Student: The target is a VWFA domain-containing protein from Bdelloidea, possibly just one domain of it: MTTSIDIAVCLDRSSSIAFYFKQIRLSLRSILNRALSCHQSDVRMALIEFQSHSHHWRTNIHPFTSSGDEFHEWIDAIEIENGNFNENKGIVDALGATLTLDWRPNVSHTYLYF

The starting design is a 76-residue minibinder: DDFNFDPSNGNTQIVIIIFTPDDDGDLVIVIIIFTIDKNGDVVDVTVIIFTVDVDDGRITRRRFRFLYRRRRRRRQ

Where do they meet?

Tutor: The binder's first strand pairs, backbone to backbone, with the target strand running from S4 to D12. Binder side chains also reach a helical surface that includes target Y20, I24, I31 and R34. All structures and binding changes here are computed predictions, not measurements.

Student: True or false: with I17V, the binder no longer binds as well as the starting design.

Tutor: False; it is predicted to bind better. This first-strand position keeps its backbone hydrogen bonds to target A8 and C10 and its contact with I31, but trades target I7 for V9. Binder F19 also gains target S27, so the smaller valine may let the surfaces settle together. I17V is carried forward.

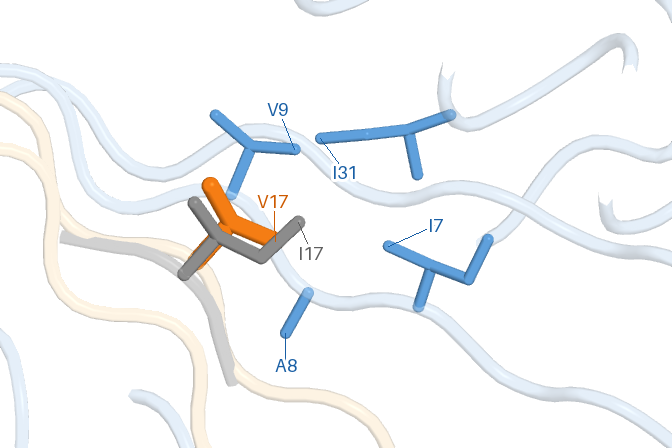
I17V, with the old side chain gray, the new one orange, and target I7, A8, V9 and I31 blue. Throughout, dashed lines are the polar contacts of just the one model drawn; only those that persist from model to model count as bonds in the text.

Student: Is F34L likely to hurt the interaction?

Tutor: No, predicted binding stays about the same. The second-strand phenylalanine only grazes target F114, and leucine makes no lasting contact, so there seems little to lose. The edit is not kept.

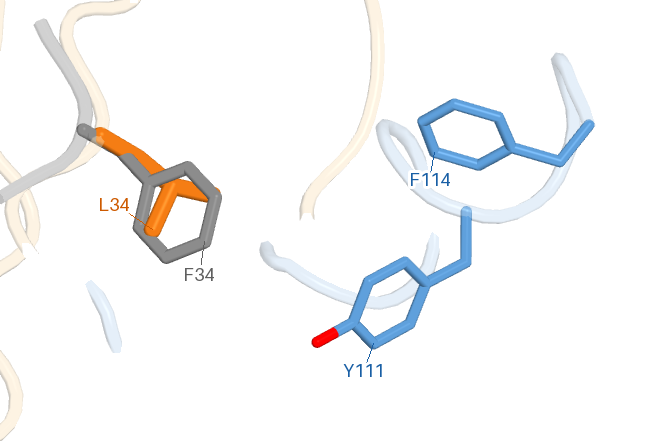
F34L with target Y111 and F114.

Student: Does F3R leave binding unchanged?

Tutor: No, predicted binding falls sharply. In the best design so far, loop residue F3 rests against target I31 and R34, with a backbone hydrogen bond to R34. The arginine candidate cannot be placed reliably. A positive charge plausibly suits neither the nonpolar isoleucine nor another arginine.

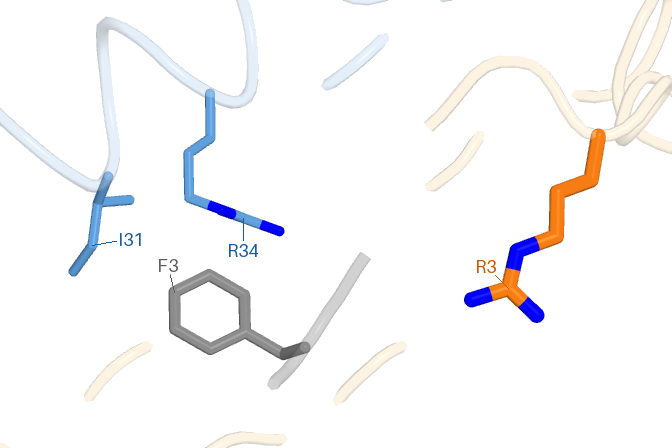
F3R laid onto the earlier design's pose, with target I31 and R34.

Student: Is the T12H candidate likely to gain or lose affinity?

Tutor: Neither; affinity is expected to hold. On the first strand, T12 touches target S4 and P105. Histidine keeps S4 and adds a hydrogen bond to it but gives up P105, perhaps an even trade. T12 stays.

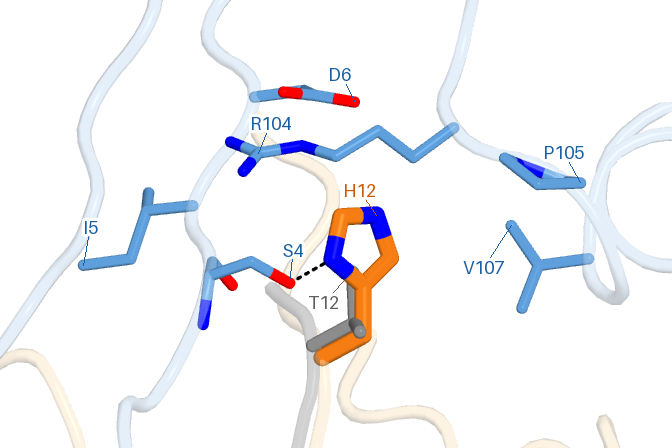
T12H with target S4, D6 and P105.

Student: Would you label L27A a gain, a loss or neutral?

Tutor: A large predicted loss. L27, on the second strand, lies against target Y20 and I24, and its backbone hydrogen-bonds to Y20. With alanine, no dependable complex emerges. A methyl group is probably too short to cover that patch.

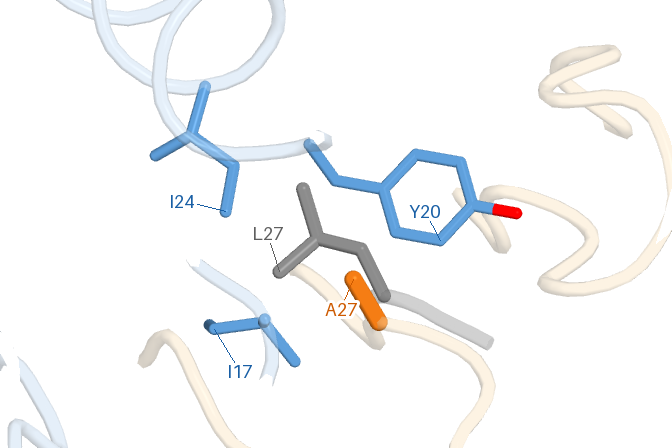
L27A with target I17, Y20 and I24.

Student: What's the likely effect of F5H?

Tutor: A loss in predicted binding. Loop residue F5 nestles among target I5, I7, I31, R34, A35 and C38. The candidate's placement is uncertain, but histidine's smaller, more polar ring presumably matches these largely nonpolar surroundings less well.

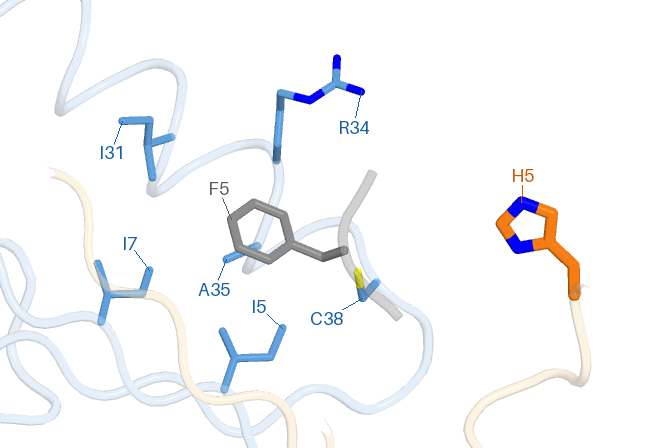
F5H laid onto the earlier design's pose, with target I5, I7, I31, R34, A35 and C38.

Student: True or false: F3Y binds less well than the best design so far.

Tutor: True, as modelled. Tyrosine keeps the backbone hydrogen bond to target R34 but loses the packing against I31 and R34. A new contact between binder I59 and target Q23 apparently does not compensate. The added hydroxyl may keep the ring from seating.

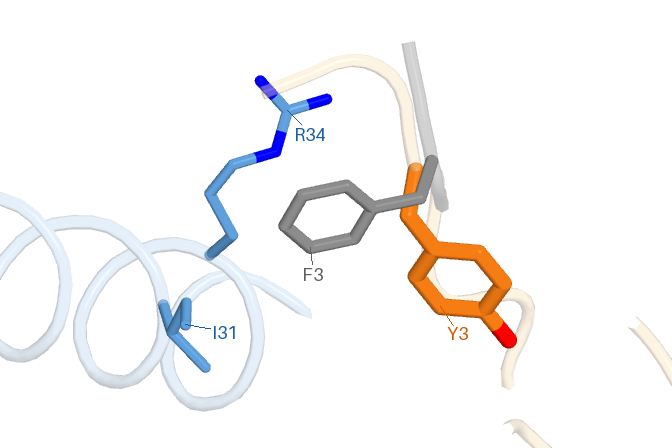
F3Y with target I31 and R34.

Student: Would F3M hurt the interaction?

Tutor: Yes, it is predicted to hurt badly. The ring's contacts with target I31 and R34 give way to an uncertain arrangement. Methionine is nonpolar but flexible, so together with arginine and tyrosine it suggests that this spot prefers a flat, wholly nonpolar ring. F3 stays.

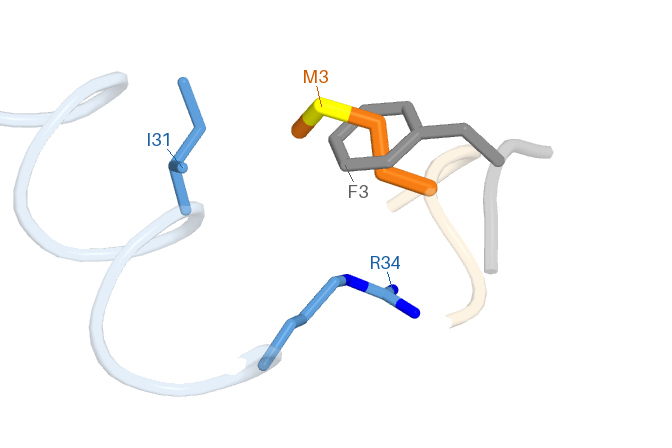
F3M with target I31 and R34.

Student: Is binding unchanged with F19W?

Tutor: No, computed binding drops steeply. Binder F19 sits among target V9, L11, I24, S27 and L28 while its backbone pairs with C10 and D12. Tryptophan yields no trustworthy placement, probably because its double ring overfills this pocket between strand and helix.

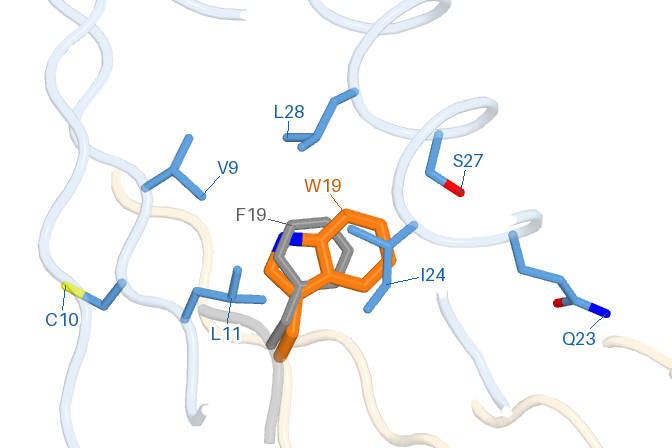
F19W with target V9, L11, I24, S27 and L28.

Student: Should I18V gain or lose affinity?

Tutor: Neither; predicted affinity holds. First-strand I18 touches target I91, and valine touches both I91 and C10. Either branched, nonpolar side chain seems adequate, and I18 remains.

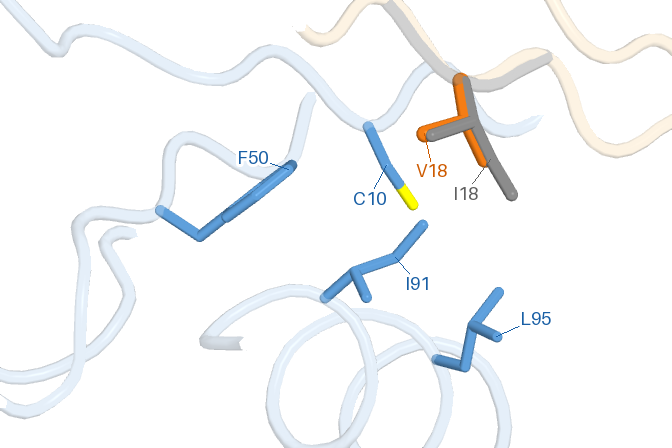
I18V with target C10, F50, I91 and L95.

Student: Is R74Y a gain, a loss or neutral?

Tutor: A predicted loss. Neither residue at this position near the binder's end has a stable contact with the target, and elsewhere binder V45 gains one with target F114. The contacts do not explain this result.

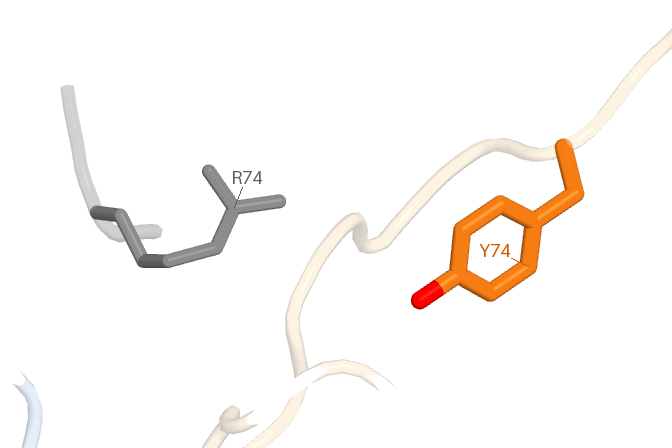
R74Y, with the old binder laid onto the new pose and no target residue close enough to draw.

Student: What is D26V likely to do?

Tutor: Cause a large loss in predicted binding. Second-strand D26 only brushes target Y20, yet the valine candidate has no reliable bound arrangement. Aspartate might support the binder's local shape, but the contacts leave the cause open.

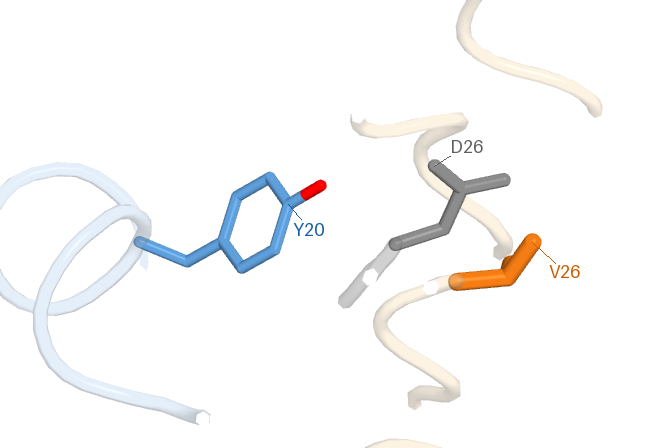
D26V with target Y20.

Student: True or false: L27Y weakens binding relative to the best design so far.

Tutor: True, and the predicted drop is large. Leucine's fit against target Y20 and I24 is replaced by no clear docking. Since alanine also fares badly, the patch seems to favor a medium-sized nonpolar side chain. L27 stays.

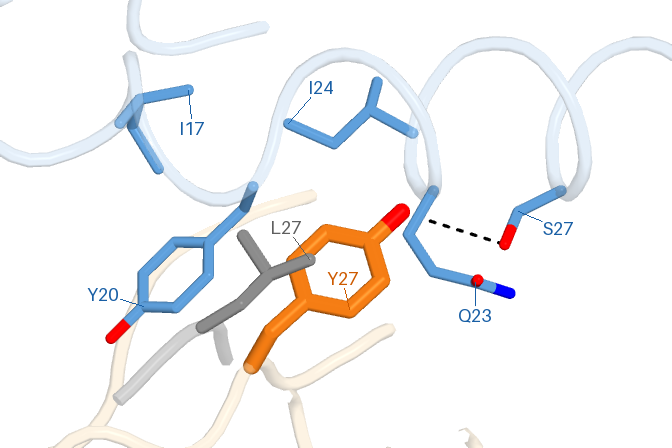
L27Y with target Y20, Q23, I24 and S27.

Student: Is I14R likely to harm the interaction?

Tutor: No, it is predicted to help. Like isoleucine, arginine at this first-strand position lies against target W103, and it adds a hydrogen bond to the backbone of target R104. Its long stem and polar tip may suit both jobs. Binder I16 also gains target W103, and binder D37 makes a backbone hydrogen bond to target N106, while binder T12 loses target P105. I14R is carried forward.

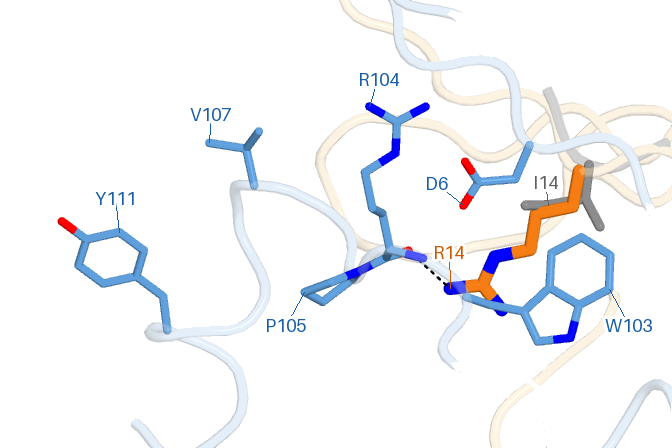
I14R with target D6, W103, R104 and P105.

Student: Does F19R leave binding as it is?

Tutor: No, modelled binding falls far below that of I17V+I14R. The candidate finds no convincing position on the target. Arginine would put a charge where the ring meets target V9, L11, I24 and L28, which is probably costly. Alongside tryptophan, it suggests that both size and polarity matter here.

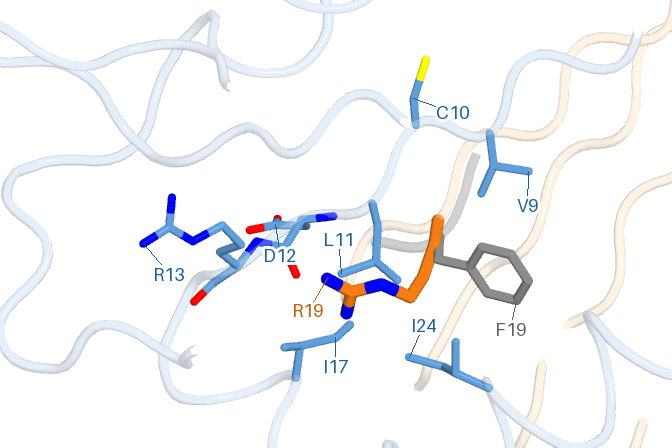
F19R laid onto the earlier design's pose, with target V9, L11, D12 and I24.

Student: Is P7F likely to gain or lose affinity?

Tutor: It is expected to gain. Loop residue P7 touches target T3 and C38, whereas phenylalanine reaches I5, R34, A35 and C38. Its neighbors adjust: binder F5 loses target I5 and I7, binder F3 shifts its packing from target R34 to S27, and binder G10 gains a backbone hydrogen bond to target T3. The larger ring plausibly fills the space between strand and helix better. P7F is carried forward.

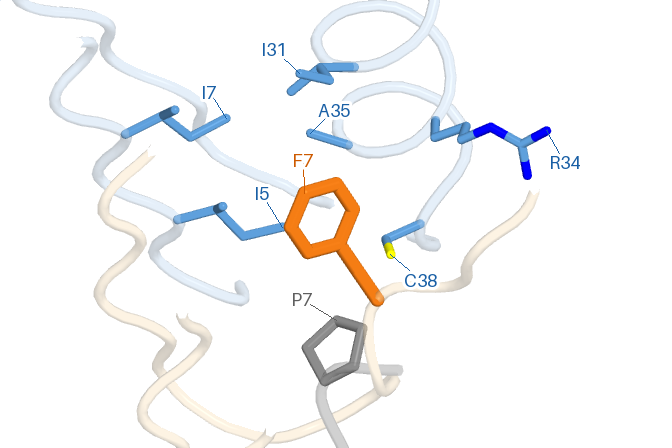
P7F, with the old binder laid onto the new pose, beside target I5, R34, A35 and C38.

Student: How would you label Q13Y: gain, loss or neutral?

Tutor: Neutral, by prediction. Tyrosine preserves the strand pairing with target S4 and D6 and adds packing against T3 and I5, while binder V54 gains a backbone hydrogen bond to target Y20. However, binder F3 loses its bond to target R34, and binder T20 its packing against target D12. These changes may cancel out, and Q13 stays.

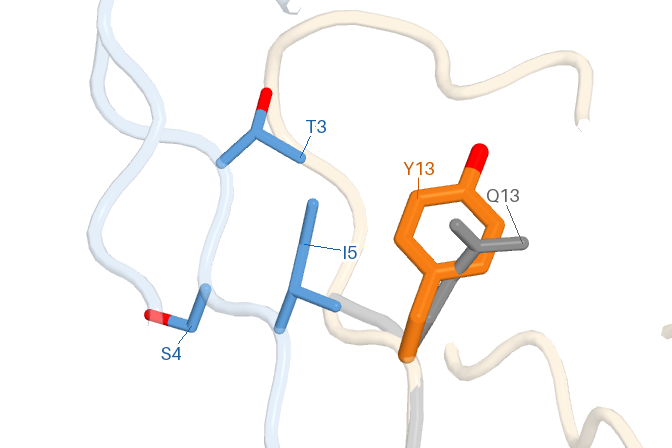
Q13Y with target T3, S4 and I5.

Student: What's the likely effect of N11L?

Tutor: No real change in predicted binding. Both asparagine and leucine in this loop only skim target T3 and S4, so their chemistry probably matters little. The edit is not kept.

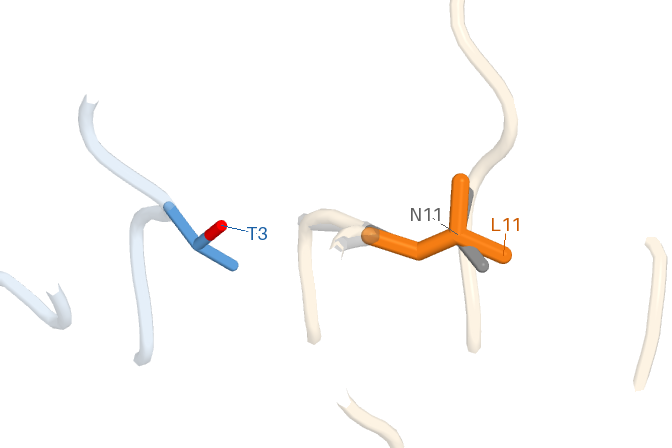
N11L with target T3.

Student: Which design comes out best overall?

Tutor: I17V+I14R+P7F, which is predicted to bind far better than the start and has a confidently modelled interface. Its sequence is: DDFNFDFSNGNTQRVIVIFTPDDDGDLVIVIIIFTIDKNGDVVDVTVIIFTVDVDDGRITRRRFRFLYRRRRRRRQ

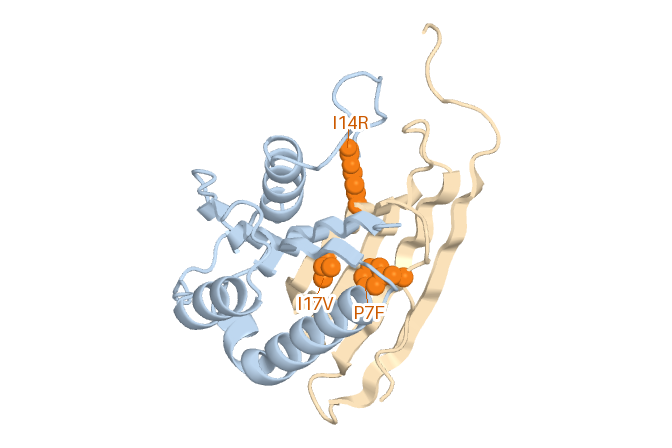
The final complex, with the target pale blue, the binder pale orange, and the side chains changed by I17V+I14R+P7F as orange spheres.

Student: What does this target want from a binder?

Tutor: The predictions favor a paired strand flanked by well-fitted nonpolar side chains. Binder positions 13, 15, 17 and 19 supply the backbone hydrogen bonds. Valine is preferred to isoleucine at 17, and phenylalanine at 19 fills the pocket between target strand and helix. Arginine is favored at 14, against target W103, although its hydrogen bond to R104 does not persist in the final complex. Phenylalanines at binder positions 3, 5 and 7 cover the surface around target I31, R34 and C38, and leucine at 27 covers target Y20 and I24.

The predictions argue against replacing binder F3, making position 5 more polar, adding bulk or charge at 19, and making 27 much smaller or larger. They also favor keeping binder D26 and R74, even though these make little or no contact with the target.